# Fitting a minibinder to an Alteromonas STAS/SEC14 domain protein

A surface that mixes nonpolar and polar groups poses a chemical problem: a binder must cover the greasy side chains without stranding polar atoms away from water. This site on a STAS/SEC14 domain-containing protein from Alteromonas is such a surface, with loops bearing leucine, isoleucine and valine beside serine, threonine and glutamate.

Target sequence: MKPVHGSFVVTRCGNIMLTQAYGPWNSECVNGLVLDYRDKSIDMHGSNWGDIVVLEGESLLIPDAENLLAERISAVRHLGLTHLALVLESSLVKSTTRNQLDAVYRQTGVDFTFFDTYPEARAWLTQLGYTLDEDAERFHFVKTKQHCQ

Starting minibinder, 69 residues: MDEDTRAPAELVQPLYVDVGDDGSAELGVKKNGVVIWRTRDPEQMRESAAEFLELKELYAEDQRRRAAQ

A model of the two together, with the target as the first chain:
Amino acid sequence: MKPVHGSFVVTRCGNIMLTQAYGPWNSECVNGLVLDYRDKSIDMHGSNWGDIVVLEGESLLIPDAENLLAERISAVRHLGLTHLALVLESSLVKSTTRNQLDAVYRQTGVDFTFFDTYPEARAWLTQLGYTLDEDAERFHFVKTKQHCQ
Amino acid sequence: MDEDTRAPAELVQPLYVDVGDDGSAELGVKKNGVVIWRTRDPEQMRESAAEFLELKELYAEDQRRRAAQ
Repeated sequence: MKPVHGSFVVTRCGNIMLTQAYGPWNSECVNGLVLDYRDKSIDMHGSNWGDIVVLEGESLLIPDAENLLAERISAVRHLGLTHLALVLESSLVKSTTRNQLDAVYRQTGVDFTFFDTYPEARAWLTQLGYTLDEDAERFHFVKTKQHCQ
Repeated sequence: MDEDTRAPAELVQPLYVDVGDDGSAELGVKKNGVVIWRTRDPEQMRESAAEFLELKELYAEDQRRRAAQ
């Protein structure tokens, strides 16, 4: 069994899903993310929701994981994932990450955008009409501080 | 800057180039023996190689700073 490379924290915050993703990521990590994300988003399926992913560290998909992530995001898009923000400020390889994830997310049909900072991504989604649960957001970032590797 | 007691981040390994039997080339990056990224696109090779070389230098500088403090 291949060990998991990478980790994540996923939090449901109103109709915005928050993910802090600590790279690099293999297929085993992506599979774990998909399961946790589905469990936390399931009562929104059939409606539209937004997503913010904050990318940390060597924020790269290991070669096996690229197609898997594209396939999984495409499936979630059909369930209601509509707008997705990718946040680069915590990435150690921003331009490589941007190029890789642009190619991955272009395949999915999700309306995705890159931002330098989390507040910019948050503002984009709230201006589009998504609501963010501020208590859940606060607890999310407490968890991400405790998760630091 | 460093009240953090966590172990230092692992260093990204040097870039590698691998040439297949058909003469094609692969540029990649390893971390602790694991390939964490690779490409066979020549344009991508140039841009990403520069970024990974900069990252390697930043880690080396960070290690020196931590050892000096």

The binder meets the site mainly through its third strand and second helix. Each mutant is made from, and compared with, the working design, meaning the best one so far. All structures and binding outcomes here come from computer prediction, not from measurement.

1. The first mutant combines V35K and F52Y. Binder Val35, on the third strand, grazes target Ile62 and Pro63, while Phe52, on the second helix, rests against target Leu60, Val93 and Thr96. If both mutations are made, predicted binding is far poorer. The mutant cannot be placed reliably on the target and is dropped. Each mutation brings a polar group toward largely nonpolar surface, so either could be responsible.

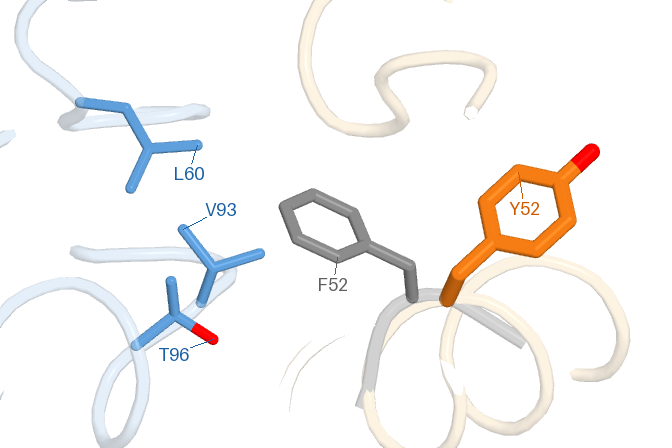
F52Y overlaid on the earlier design's pose near target Leu60, Val93 and Thr96, with the old side chain gray, the new one orange and target residues blue. Throughout, dashed lines are the polar contacts of just the one model drawn; the discussion ignores those that don't recur across predictions.

2. E47L replaces a glutamate on the binder's second helix that only brushes target Asn99. Given this mutation, the model expects diminished binding, so Glu47 stays. The new contacts are uncertain, but a position at the polar rim of the site may be a poor home for a hydrophobic side chain.

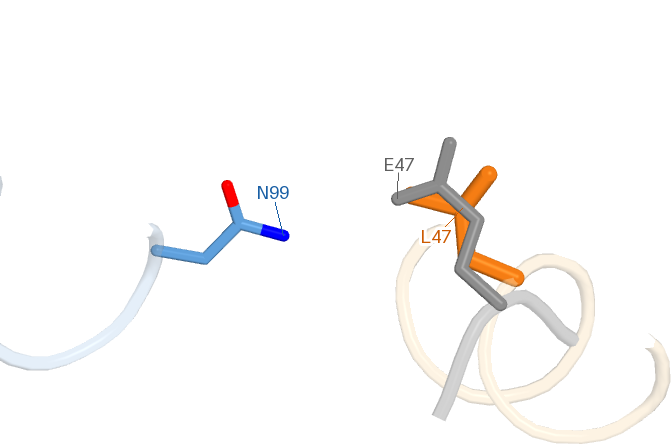
E47L overlaid on the earlier design's pose, beside target Asn99.

3. P8F changes a proline in the binder's first helix that has no lasting target contact, and I36W changes a third-strand isoleucine lying against target Pro24 and Ile62. For this pair, predicted binding is higher, and both join the working design. Phe8 covers target Pro24, Glu58, Leu60 and Val93, while Trp36 meets target His5 and Ile62. The binder shifts, giving up the salt bridge from its Lys31 and the hydrogen bond from its Tyr59 to target Glu58. Added aromatic packing probably outweighs those losses, though neither ring can be credited alone.

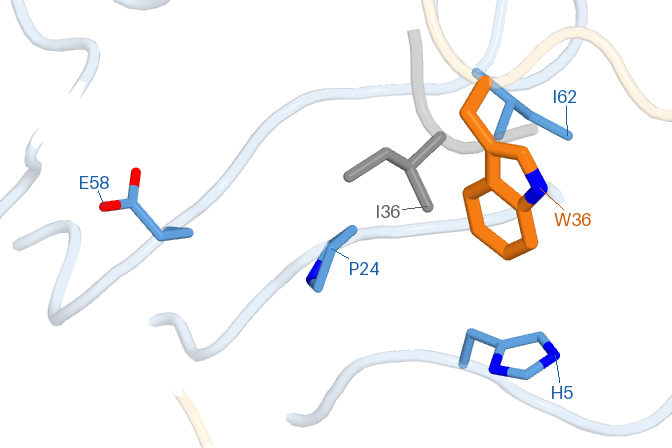
I36W among target His5, Pro24, Glu58 and Ile62.

4. F8N and W36Y alter the two rings just added, and L55W alters a second-helix leucine that touches target Leu92. With these three mutations, computed binding comes out far weaker than for the working design, which is retained. No dependable arrangement emerges. Asparagine may cover the nonpolar patch poorly, tyrosine may not substitute for the larger ring, or tryptophan may crowd the target loop.

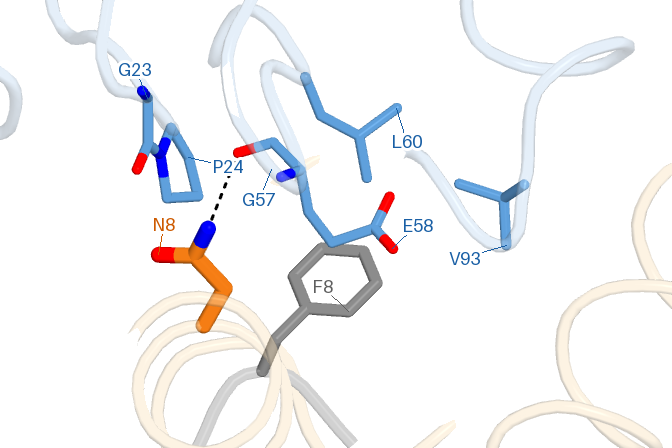
F8N near target Pro24, Glu58, Leu60 and Val93.

5. V35Q and L55M replace binder Val35, now resting on target Pro63, and binder Leu55, which meets target Leu92. The binder with both is predicted to bind far less avidly than the working design and is set aside. Its position on the target is unresolved. Both new side chains are longer and more flexible, which might make these small contacts costlier to form.

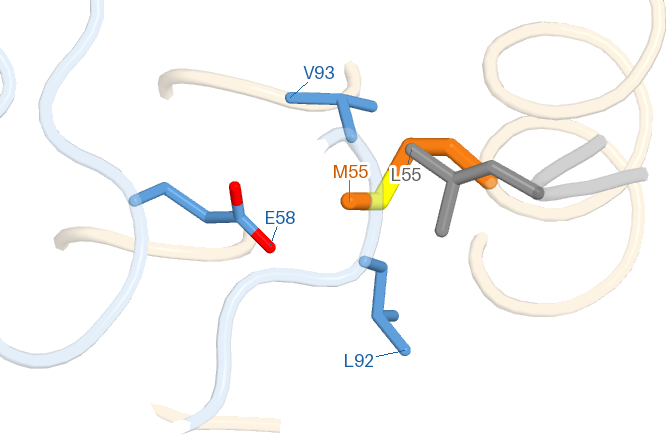
L55M beside target Glu58, Leu92 and Val93.

6. S48R and F52N lie a turn apart on the binder's second helix. Ser48 hydrogen-bonds to target Thr96, and Phe52 presses on target Val93 and Thr96. The pair is predicted to weaken binding greatly and is not kept. There is no trustworthy complex to inspect, but arginine may be too large for the serine's place, and asparagine offers much less nonpolar surface than phenylalanine.

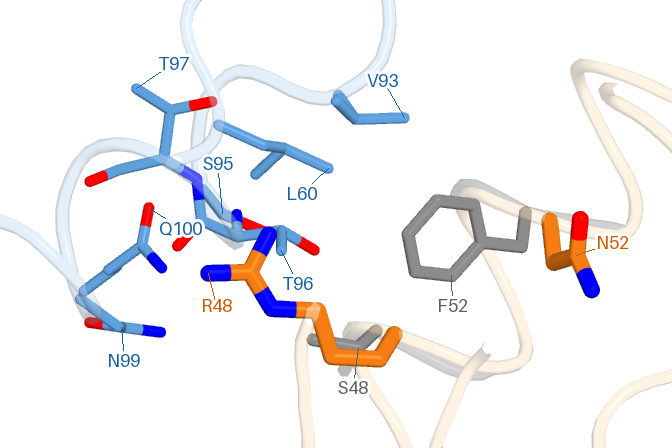
S48R and F52N overlaid on the earlier design's pose, with target residues including Leu60, Val93, Thr96 and Asn99.

7. V35I adds one carbon to the binder valine that sits on target Pro63. If this mutation is made, binding is expected to be comparable, and the working design keeps valine. Ile35 touches the same proline, and binder Trp36 gains a contact with target Val4. An extra contact evidently need not bring a predicted benefit.

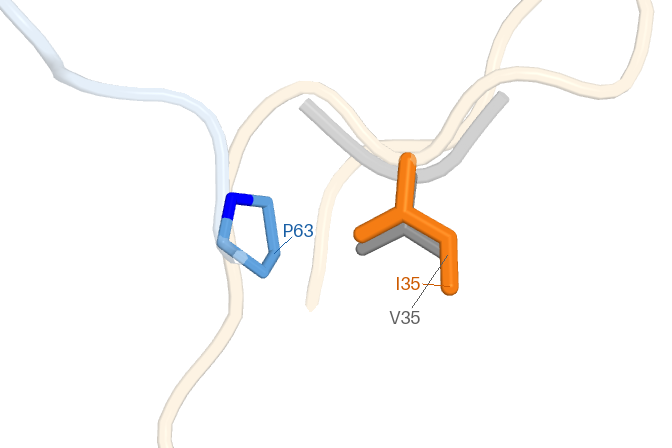
V35I next to target Pro63.

8. E47Y and F52M change binder Glu47, now hydrogen-bonded to target Asn99, and binder Phe52, which lies over target Val93 and Thr96. Given both, the model expects sharply diminished binding, and neither is adopted. It finds no convincing placement. A bulky ring at the rim could be at fault, as could a flexible chain where a flat ring used to sit.

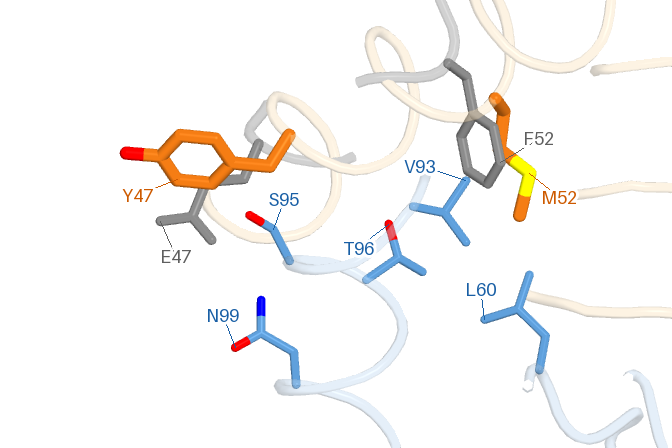
E47Y and F52M with target Leu60, Val93, Ser95, Thr96 and Asn99.

9. W36I, Q44A and E51A shrink three binder side chains. Trp36 touches target His5 and Ile62, and Gln44, on the second helix, touches target Asn99. Further along that helix, Glu51 hydrogen-bonds to the backbone of target Lys94, Ser95 and Thr96 and to the hydroxyls of the last two. For this trio, predicted binding is far lower, so the working design stands. The bound geometry is uncertain. Glu51 appears to cap the start of a target helix, where backbone NH groups lack partners. Alanine cannot do this, although the other two losses may also count.

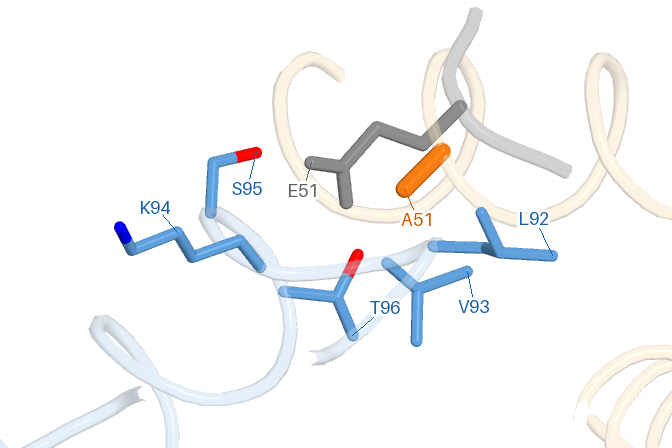
E51A overlaid on the earlier design's pose, beside target Leu92 through Thr96.

10. This mutant carries F8Y, R38E and L58M. Binder Phe8 covers the patch around target Leu60, Arg38 on the third strand leans on target Pro63, and Leu58 on the second helix just reaches target Leu92. With these mutations, modelled binding comes out far weaker than for the working design, and all are discarded. No reliable contacts are available to explain why. Burying the tyrosine hydroxyl is one possible cost, and adding negative charge near an acidic part of the target is another.

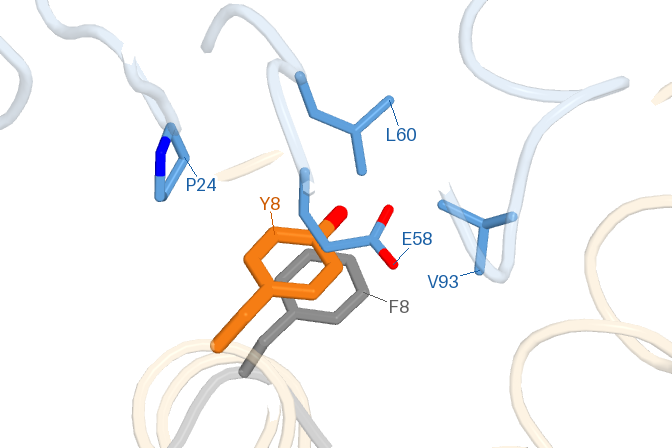
F8Y among target Pro24, Glu58, Leu60 and Val93.

11. E51T changes only the binder glutamate that hydrogen-bonds to target Lys94, Ser95 and Thr96. The binder with E51T is expected to bind far less avidly than the working design, so Glu51 remains. The mutant has no well-defined seat on the target, and here the loss belongs to a single position. Threonine is polar, but it probably lacks the reach and the charge to engage several donors at once.

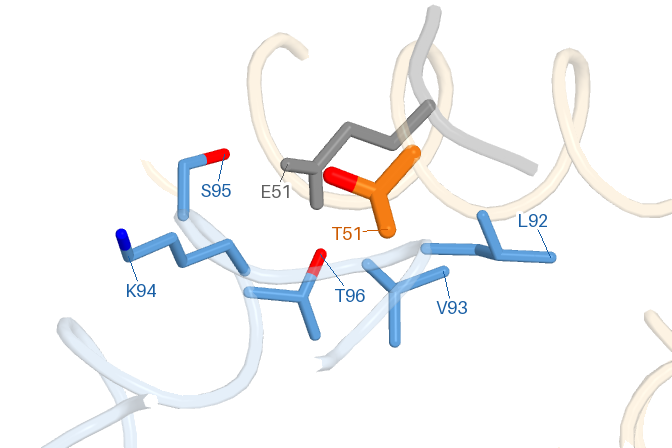
E51T overlaid on the earlier design's pose, facing target Leu92 through Thr96.

12. L55T puts a smaller, more polar residue in place of the binder leucine touching target Leu92. The mutation is predicted to strengthen binding and is carried forward. Thr55 keeps that contact, binder Thr5 and Phe8 now reach target Leu92 too, and binder Glu47 meets target Ser95. The shorter side chain may let its neighbors settle closer, which is consistent with the poor showing of mutants that included tryptophan or methionine here.

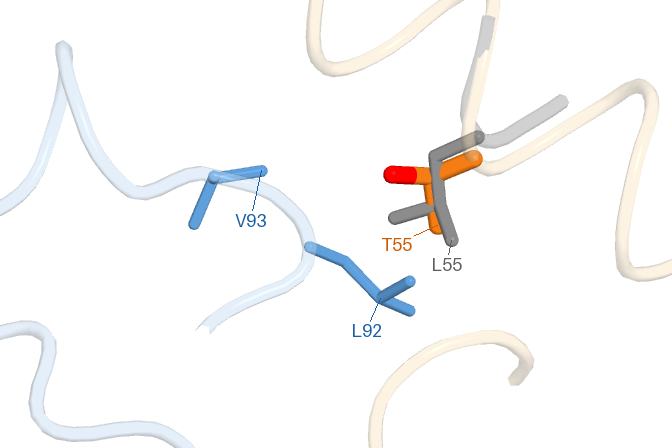
L55T beside target Leu92 and Val93.

13. F8R, L11V and E51Y come together. Binder Phe8 spans target Pro24, Glu58, Leu60, Leu92 and Val93, its helix neighbor Leu11 skims target Pro24, and binder Glu51 holds the start of the target helix. If all three are made, predicted binding is far poorer, and the mutant is dropped. No credible complex forms in the model. Losing the glutamate might be enough, and arginine on a mostly nonpolar patch could add to the cost.

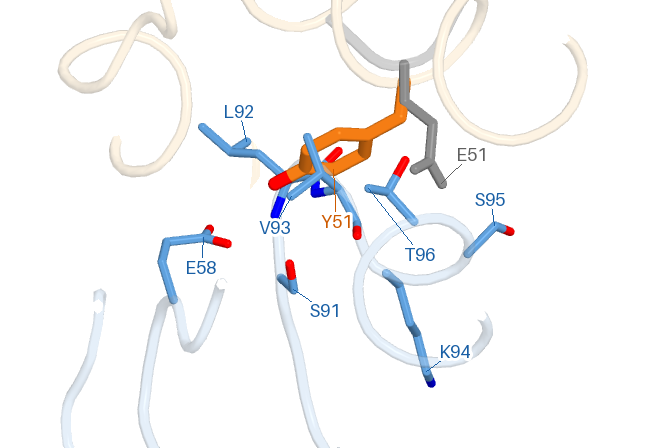
E51Y overlaid on the earlier design's pose, near target Glu58 and Ser91 through Thr96.

14. P14H replaces a proline in the binder's first helix with no persistent target contact, while V35I again changes the valine on target Pro63. Given the pair, the model expects improved binding, and both enter the working design. Ile35 stays on that proline and His14 makes no regular contact, so the contacts do not explain the gain. V35I alone was neutral in an earlier design, which suggests, without proving, that removing a proline helps the binder's own helix.

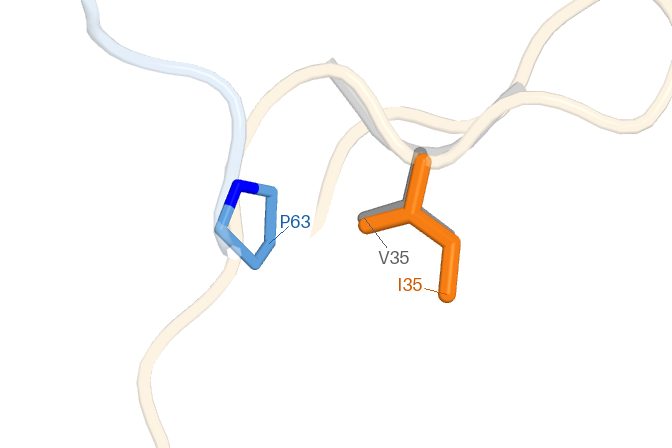
V35I shown with target Pro63.

15. Q44R and E51T alter binder Gln44, which lies against target Asn99, and binder Glu51, with its hydrogen bonds to target Lys94 through Thr96. For this combination, computed binding is far lower, and the working design is unchanged. The mutant cannot be positioned with any certainty. E51T was already damaging alone, so we learn little about Arg44 except that it does not compensate.

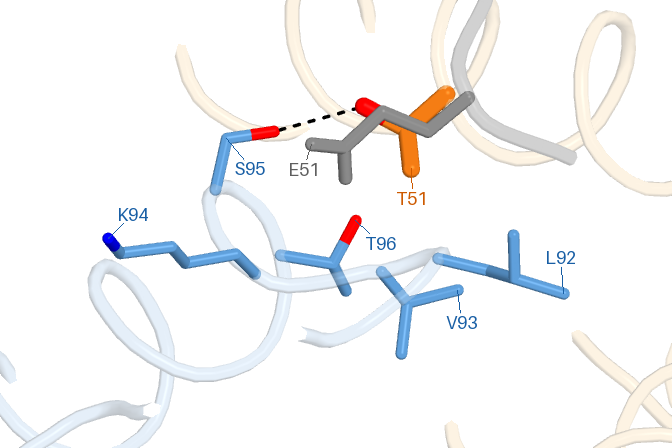
E51T alongside target Leu92 through Thr96.

16. V29I and T39R change residues on the binder's second and third strands, neither in steady touch with the target, and E47S shortens the glutamate hydrogen-bonded to target Asn99. With these mutations, predicted binding comes out stronger than for the working design, and all three are kept. Arg39 forms a salt bridge with target Glu66 and lies against target Gln100. Ile29 still has no stable target contact, and Ser47 only grazes target Ser95 and Asn99. The new charge pair is a plausible source of the gain, but no mutant isolates it.

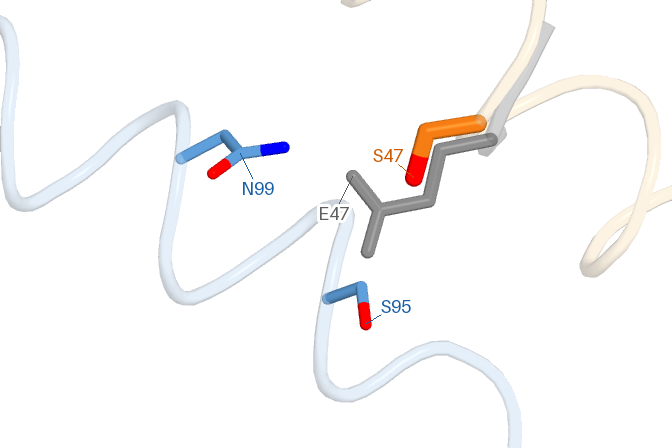
E47S near target Ser95 and Asn99.

17. F8V and F52M replace two binder rings: Phe8, now on target Glu58, Leu60 and Val93, and Phe52, on target Leu60 and Val93. The binder with both is predicted to bind far less avidly than the working design, and the rings stay. Val8 touches target Pro24 and Glu58, while Met52 makes only glancing contact with target Val93 and Thr96. Neither reaches target Leu60, so uncovering the hydrophobic patch is the likely cause, with each mutation's share unknown.

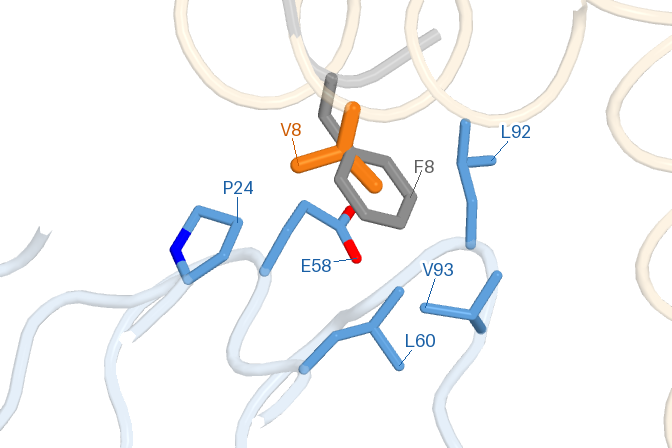
F8V among target Pro24, Glu58, Leu60, Leu92 and Val93.

The best design overall is mutant 16, which carries P8F, P14H, V29I, V35I, I36W, T39R, E47S and L55T. It is predicted to bind far better than the starting design, and its interface is modelled with confidence.

Final sequence: MDEDTRAFAELVQHLYVDVGDDGSAELGIKKNGVIWWRRRDPEQMRSSAAEFLETKELYAEDQRRRAAQ

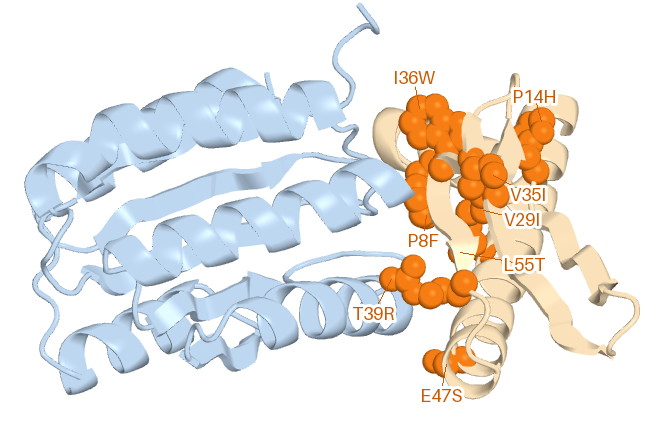
The final complex, with the target pale blue, the binder pale orange and side chains that differ from the start as orange spheres.

For this target, the predictions favor a polar anchor beside a group of aromatic rings. The anchor is binder Glu51, whose carboxylate engages target Lys94 through Thr96, supported by a small hydrogen-bonding serine at position 48. Binder Phe8, Trp37 and Phe52 together cover target Leu60 and Val93, while binder Trp36 covers target His5, Pro24 and Ile62.

Around that center, the predictions favor a compact threonine at binder position 55 against target Leu92, and accept valine or isoleucine at 35 against target Pro63. Arginine at 39, facing target Glu66, and serine at 47 are supported only as part of a combination. The clearest things to avoid are replacing Glu51 and putting leucine at 47. Mutants with smaller or more polar residues at binder positions 8 or 52, or bulkier or longer ones at 55, are also predicted to bind poorly, though those mutations always came with others.